# Reading an antibody interface on a phosphotransferase

The antibody Fv followed here covers a mostly helical surface of a phosphotransferase, where hydrophobic side chains lie among charged ones. All structures and effects come from computational prediction, not measurement.

Target sequence: MMLSGPIGAGKSTVAHLLLPLLEGSWVYLEGDAFWKFIVRPGKRSRRESFHIIMRSMTAAAVPFARSGFDVLLDFSIPPDFLPTARRILKEIPIAFVALRPTIELCARRAAMRSEGKIKNYAPYREFYALFEDPKVATISDDNAPAATLAARLRDGLAAGEFNVGSSPQ

Starting Fv: VH: QVQLVESGPGRVKPSQTLSLTCTVSGDSINEIFIVYNWIRQPAGKELEWIGRIINFGTTSYNPSLKSRVTISVDRSKNEFSLTLNSVTAADTAVYFCGRLDVLDKEFYWGQGTLVTVSS VL: AIQMTQSPSTLSASVGDRVTITCRASQDILGFVAWYQQKPGKAPKLLIYDAETLYSGVPTRFSGSGSGTEFTLTISSLQPDDFASYYCQQVLSPRTFGRGTKVEIK

A model of the two together, with the target as the first chain:
Amino acid sequence: MMLSGPIGAGKSTVAHLLLPLLEGSWVYLEGDAFWKFIVRPGKRSRRESFHIIMRSMTAAAVPFARSGFDVLLDFSIPPDFLPTARRILKEIPIAFVALRPTIELCARRAAMRSEGKIKNYAPYREFYALFEDPKVATISDDNAPAATLAARLRDGLAAGEFNVGSSPQ
Amino acid sequence: QVQLVESGPGRVKPSQTLSLTCTVSGDSINEIFIVYNWIRQPAGKELEWIGRIINFGTTSYNPSLKSRVTISVDRSKNEFSLTLNSVTAADTAVYFCGRLDVLDKEFYWGQGTLVTVSS
Amino acid sequence: AIQMTQSPSTLSASVGDRVTITCRASQDILGFVAWYQQKPGKAPKLLIYDAETLYSGVPTRFSGSGSGTEFTLTISSLQPDDFASYYCQQVLSPRTFGRGTKVEIK
Repeated sequence: MMLSGPIGAGKSTVAHLLLPLLEGSWVYLEGDAFWKFIVRPGKRSRRESFHIIMRSMTAAAVPFARSGFDVLLDFSIPPDFLPTARRILKEIPIAFVALRPTIELCARRAAMRSEGKIKNYAPYREFYALFEDPKVATISDDNAPAATLAARLRDGLAAGEFNVGSSPQ
Repeated sequence: QVQLVESGPGRVKPSQTLSLTCTVSGDSINEIFIVYNWIRQPAGKELEWIGRIINFGTTSYNPSLKSRVTISVDRSKNEFSLTLNSVTAADTAVYFCGRLDVLDKEFYWGQGTLVTVSS
Repeated sequence: AIQMTQSPSTLSASVGDRVTITCRASQDILGFVAWYQQKPGKAPKLLIYDAETLYSGVPTRFSGSGSGTEFTLTISSLQPDDFASYYCQQVLSPRTFGRGTKVEIK
């Protein structure tokens, strides 16, 4: 399962509340930790490094999934990455959901973070726009407690609500 | 180095369709984290945002133009396009295409192209 | 749509002057404002985004401030190259420009 959304959406908080509710063997991959694996990017731009991280996280899910684990990917993966994710994961099922509170709430939360600060994703309005894809499952309730969102994600995952169909490519 | 070049007719008759193309060089239009924009400016007047398209087709338009405007991408030609239907003299302006790399924080405009709507 | 009221519409100044241009949004736009410089016959150039962040390559004499509904662009010591028109843009939804401020030589 790919749990996506802009920085400040509360993905990690919801993921930590979701994991105890899920049955079976799960692996949790968190994308901000993958940034820390890059000691020195060299000549790579931030955009190039972001692509490498998304591909690396997706590829890391493969051996776990083939060993019988379910995998939770927690990162700000734009829906536009899904064709690439399908090529890497091949027959492995993909579920994708974006947490997208209002930009007001996301921006406020992002500005208060000590790591992964809003400045790394400026202009923030345009970064947020990458997640405004109507073709993917999105949860936009500013008022829902994180535990309520976690329970909703568990139920939606069990019902197949977030399933991404076979890629047209 | 990324470059943007607008192309299209310099003159369009009233009630017809204005079509413009922005050709992107120095980078692939297929990159994610990129936002493509169209703006315009009538002579001696303020800038007006027309709309934007995110790489794989998600669009947002100025509500005042939404009923007449379409922005699209041609990946095989590394181009994105503006179509504006049912033009009037009020649509006479210089049209600019723009590209924003959200992560690398790089912002480019084309040189602009004048479109005159007249009989 | 969110209206951006920009003032003054025209400003006469001399080289070395401190120049301040103001934009007021018709509603709270947090900090989602950009500032552009435009010279006649040219595309607008981005100066500042997210209200106060200087775009790469822009001289440090340019600065932005404000939040909520009121925003300012300041040029600390006007240079000959700074005689131009300046526009604010709210980028919250949908994007709208102010009417511009023409900075003219006195």

HC and LC mark the binder's heavy and light chains, each numbered sequentially; residues without either label belong to the target. Each variant is made from the baseline, the best design so far.

## 1. HC I32Y/L103F/D104F

HC I32, in CDR-H1, touches H51 and D80. In CDR-H3, HC L103 meets R47, F50 and F127, while HC D104 hydrogen-bonds to S45 and the R46 and R47 backbone. In the model, these mutations render the binder less sticky.

HC Y32 adds F81 and T84, but HC F103 leaves the target's phenylalanines. HC F104 cannot keep the aspartate's hydrogen bonds, a plausible cost.

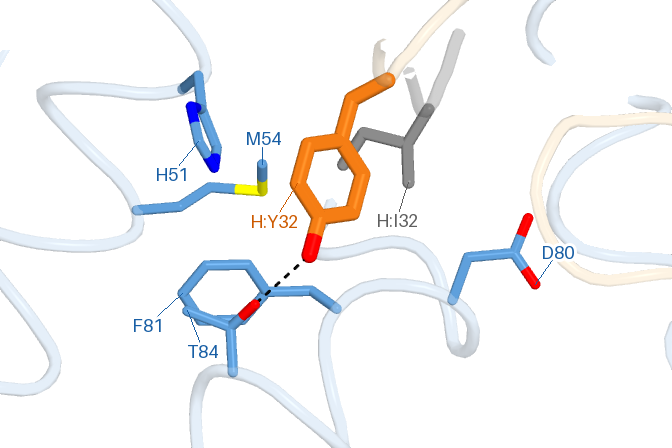
HC I32Y near H51, D80, F81 and T84, with the old side chain gray, the new one orange and target residues blue. Here and below, any dashes link polar atoms that lie close in one sampled model; only those that persist from model to model count as bonds in the text.

## 2. HC I54P/L100R, LC F32Y

HC I54 lies against A129 and L130, HC L100 against P123 and E126, and LC F32 against I103, Y124 and R125. In predicted binding, this variant is a large step backward.

The model cannot place it reliably, so no contacts explain the result. Proline might distort CDR-H2, or arginine might crowd CDR-H3.

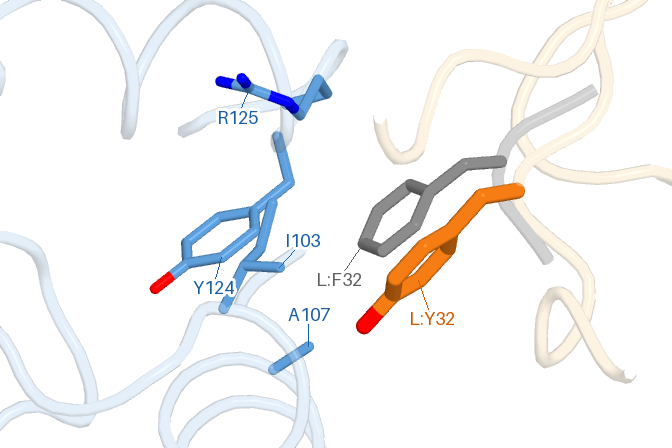
LC F32Y, laid onto the earlier design's pose, near I103, Y124 and R125.

## 3. HC I32V, LC L30F/L92R

HC I32 touches H51 and D80, LC L30 touches E104, and the LC L92 backbone hydrogen-bonds to R125. Predicted affinity after these mutations stands far below the baseline's.

HC V32 trades H51 for P78, LC F30 stays beside E104, and LC R92 forms a salt bridge with E104. That bridge may not repay lost packing around P123 and Y124.

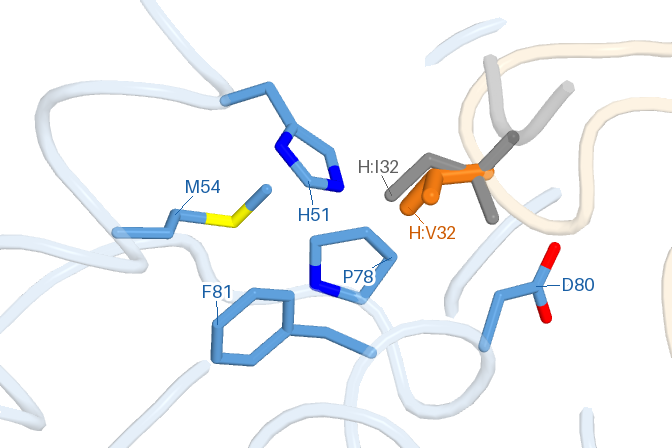
HC I32V near H51, P78 and D80.

## 4. HC V35I/F56S/L103M

HC V35 only brushes E126, HC F56 rests against D80, and HC L103 meets R47, F50 and F127. The model finds this variant stickier toward the target, and it becomes the baseline.

HC I35 now presses against E126, and the HC S56 backbone hydrogen-bonds to D80. Flexible HC M103 keeps leucine's partners and adds R46 and Y121. A closer fit seems likely, though no single mutation can take the credit.

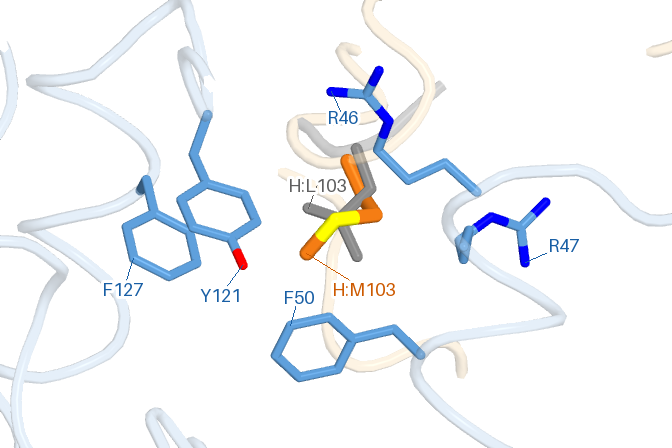
HC L103M among R46, R47, F50, Y121 and F127.

## 5. HC E31G/I32D/M103L

HC E31 forms a salt bridge with R47 and a hydrogen bond with H51. HC I32 touches H51, D80 and F81, and HC M103 reaches from R46 to F127. For computed binding, the variant is a step back.

Glycine gives up both polar bonds, and HC L103 loses R46 and Y121. HC D32 puts a negative charge beside D80, probably causing repulsion.

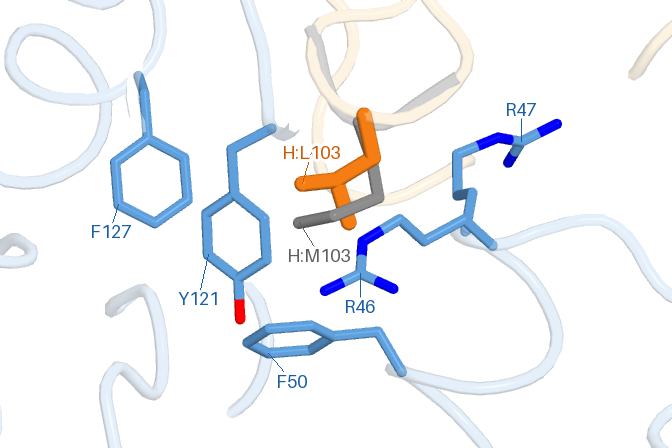
HC M103L among R46, R47, F50, Y121 and F127.

## 6. HC S56R/K105R, LC F32I

HC S56 bonds to D80 through its backbone, HC K105 bonds to the N120 backbone, and LC F32 covers I103, Y124 and R125. Modelled affinity falls well below the baseline's.

HC R105 pairs with E126, but HC R56 touches D80 and P83 without the hydrogen bond. LC I32 loses I103 and Y124, suggesting that a broad ring covers this patch better.

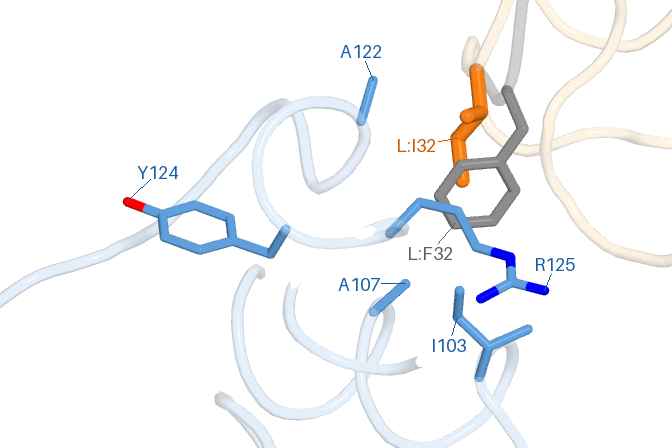
LC F32I near I103, A122, Y124 and R125.

## 7. HC I34T/L100I, LC V91S

HC I34 has no lasting target contact, HC L100 touches P123 and E126, and LC V91 grazes R125 and E126. These mutations leave the binder stickier in the prediction, and they are carried into the baseline.

HC I100 keeps only E126, HC T34 and LC S91 make glancing contacts, and HC D104 loses its salt bridge to R47. The contacts do not explain the gain; the loops may simply settle better.

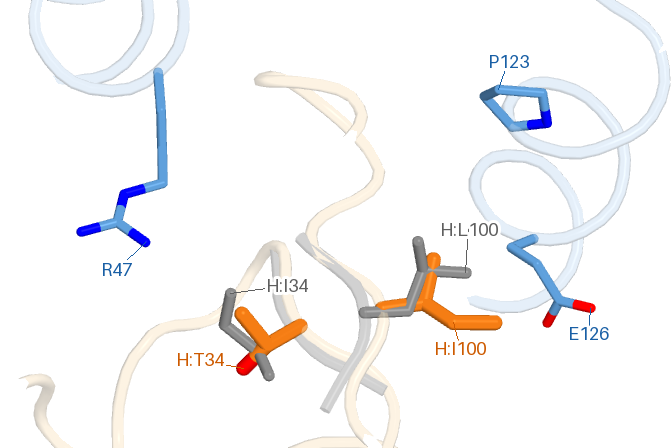
HC L100I and I34T near R47, P123 and E126.

## 8. HC I32Q, LC L30S/L92R

HC I32 sits against H51, D80 and F81, LC L30 against E104 and Y121, and LC L92 against I103. In predicted binding, this is a major setback.

HC Q32 hydrogen-bonds to H51 and the D80 backbone, but HC E31 and HC F33 lose H51. LC S30 retains little contact, and LC R92 again pairs with E104. The new polar bonds apparently cannot replace the lost packing.

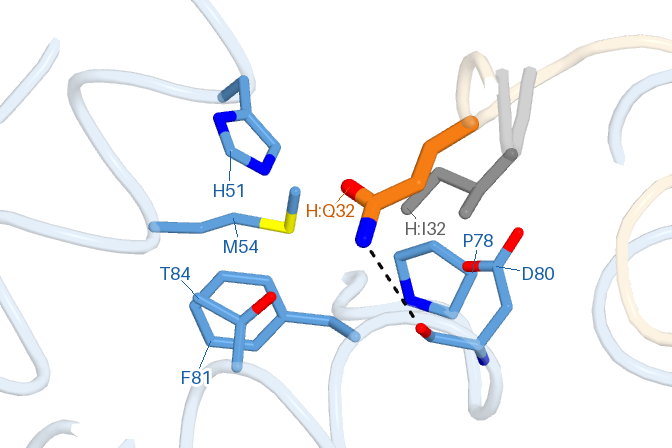
HC I32Q near H51, D80 and F81.

## 9. LC F32S/D50S/S93T

LC F32 covers I103, Y121 and R125. LC D50, in CDR-L2, hydrogen-bonds to the backbone of N120, Y121 and A122, while LC S93 has no regular partner. Expected affinity stands below the baseline's.

LC S32 and LC T93 only skim the target, and LC S50 touches A122 and P123 without those bonds. Serine is probably too short to replace either the ring or the carboxylate.

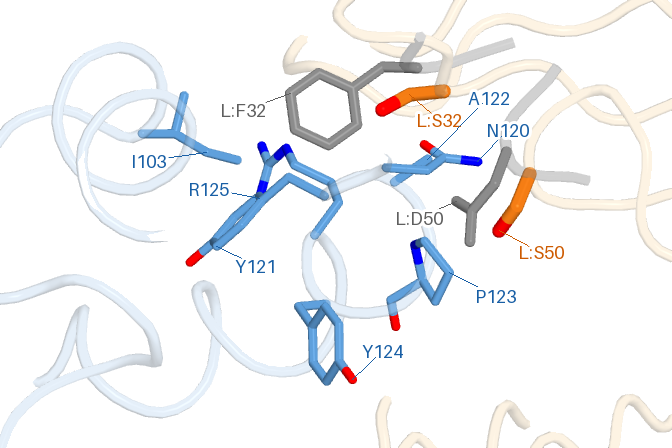
LC D50S and F32S near I103 and the stretch from N120 to R125.

## 10. HC F33W, LC D28N/L92F

HC F33 nestles among R47, F50, H51, M54, P78, F127 and L130. LC D28 makes no persistent contact, and LC L92 touches I103. The model makes this variant much less sticky.

HC W33 keeps the same partners, LC N28 stays free, and LC F92 shifts to E104. Larger rings may nudge the binder out of position, but the contact changes look modest for such a drop.

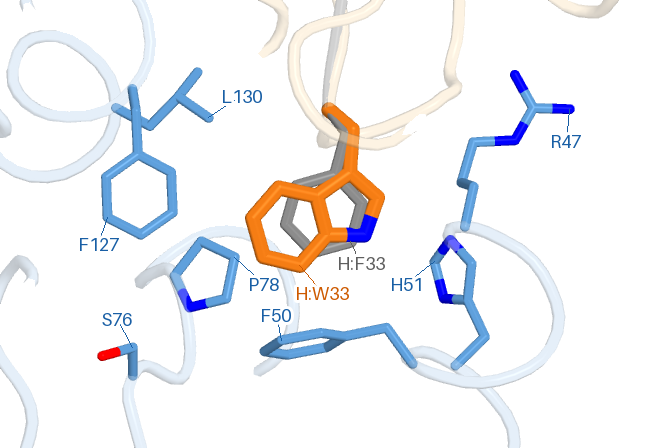
HC F33W among R47, F50, H51, P78, F127 and L130.

## 11. HC I54Y/S56N, LC D50L

HC I54 touches L130, HC S56 bonds to D80, and LC D50 holds the backbone from N120 to A122. For modelled binding, the variant is a step backward.

HC Y54 moves to E126 and A129, and HC N56 bonds to D133 instead. Leucine's side chain cannot hydrogen-bond, so LC L50 likely forfeits a useful anchor.

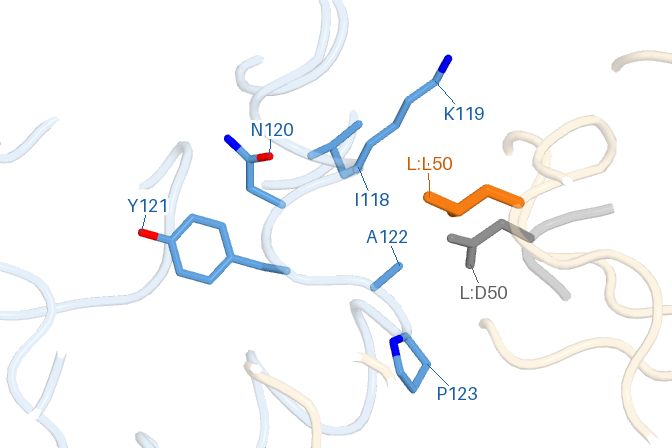
LC D50L beside the stretch from I118 to P123.

## 12. HC K105R, LC G31D/D50E

HC K105 bonds to N120 and touches P123, LC G31 grazes Y121, and LC D50 grips the nearby backbone. Predicted affinity stands about level with the baseline, which is kept.

HC R105 retains both partners but approaches the positive R46. LC D31 pairs with K119 and bonds to Y124, while LC E50 bonds to the Y124 backbone. Gains and losses may cancel, with glutamate preserving a backbone anchor.

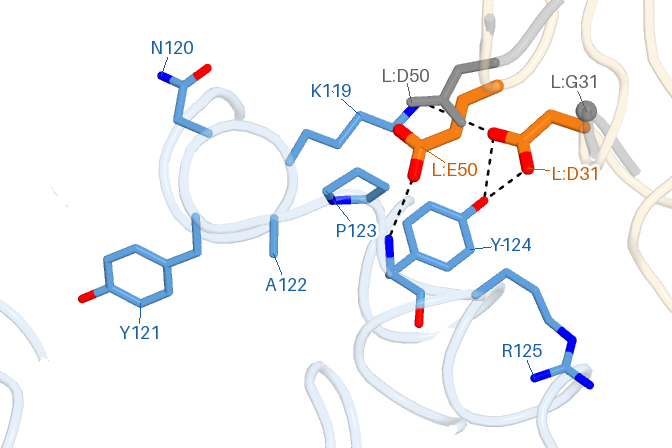
LC D50E and G31D beside the stretch from K119 to R125.

## 13. HC F33M, LC D50F/S91V

HC F33 fills the pocket around F50, LC D50 bonds to target backbone, and LC S91 skims A122, R125 and E126. The computed result is a less sticky binder.

HC M33 loses R47, H51, M54 and F127, and LC F50 merely touches A122. New backbone bonds, from HC M33 to D80 and LC V91 to R125, seem insufficient compensation.

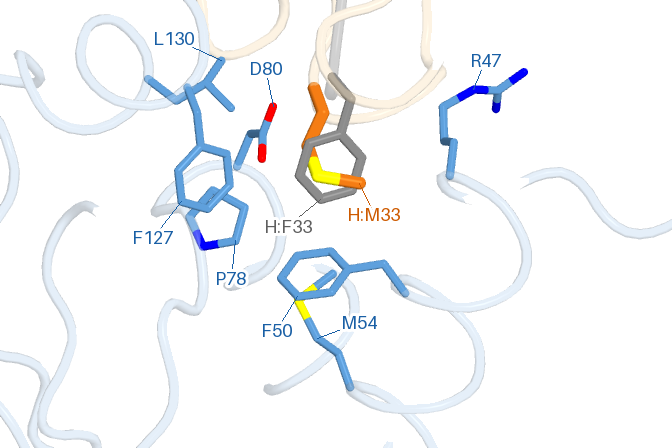
HC F33M near F50, P78, D80 and L130.

## 14. HC E31W/S56I, LC L92D

HC E31 bonds to R47 and H51, HC S56 bonds to D80, and LC L92 touches I103. In predicted binding, this is neither a clear gain nor a loss, so the baseline stays.

HC W31 lies across R47, E48 and H51, HC I56 rests against D80, and LC D92 pairs with R125. These contacts may offset the lost bonds and the reduced packing of HC F33.

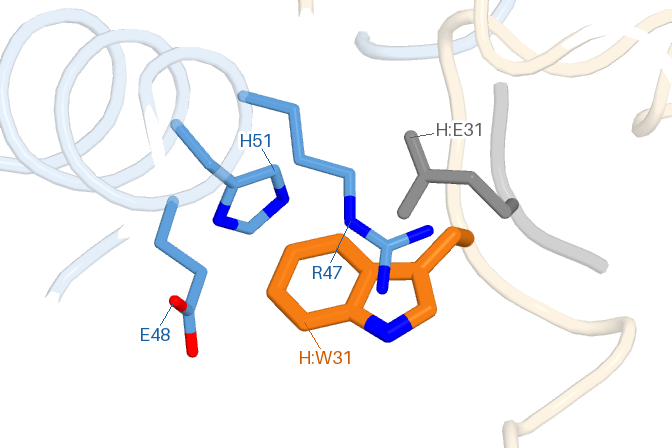
HC E31W near R47, E48 and H51.

## 15. HC I35F, LC Y49N/S93H

HC I35 touches E126, the framework residue LC Y49 covers A122 and P123, and LC S93 has no stable contact. Modelled affinity ends up below the baseline's.

HC F35 extends to A129 and L130, while HC I54 and HC I100 lose their partners, hinting at crowding. Neither LC N49 nor LC H93 holds the target.

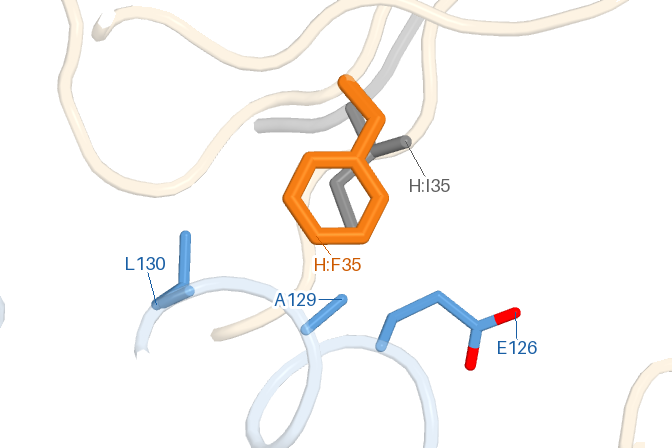
HC I35F near E126, A129 and L130.

## The resulting design

The best design is variant 7, carrying HC I34T/V35I/F56S/L100I/L103M and LC V91S. It is predicted to bind far better than the start, with a confidently modelled interface.

Final Fv: VH: QVQLVESGPGRVKPSQTLSLTCTVSGDSINEIFTIYNWIRQPAGKELEWIGRIINSGTTSYNPSLKSRVTISVDRSKNEFSLTLNSVTAADTAVYFCGRIDVMDKEFYWGQGTLVTVSS VL: AIQMTQSPSTLSASVGDRVTITCRASQDILGFVAWYQQKPGKAPKLLIYDAETLYSGVPTRFSGSGSGTEFTLTISSLQPDDFASYYCQQSLSPRTFGRGTKVEIK

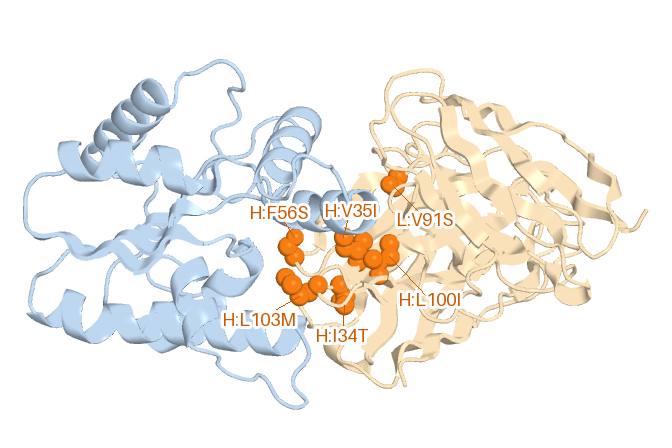
The final complex, with the target pale blue, the binder pale orange and side chains that differ from the start as orange spheres.

## What this target wants

Because mutations always came in groups, each preference is an inference. The predictions favor a hydrophobic core around F50, F127 and L130, filled by phenylalanine at HC 33 and methionine at HC 103. They also favor isoleucine at HC 32, 35, 54 and 100, and rings at LC 32 and 49 along the helix from Y121 to R125.

Around this core, acidic groups appear useful. HC D27, E31 and D101 face R47, HC D104 bonds to S45 and the adjoining backbone, and LC D50 anchors the backbone from N120 to A122. On the basic side, HC R52 and LC R95 pair with E132 and E126. Tryptophan at HC 31, isoleucine at HC 56, glutamate at LC 50 and aspartate at LC 92 look tolerable in the combinations tried.

The predictions argue against an acid at HC 32 beside D80, larger rings at HC 33 or 35, shrinking LC F32, and removing the carboxylate from HC 104 or LC 50. Arginine or phenylalanine at LC 92 also accompanies large predicted losses, even when arginine gains a salt bridge.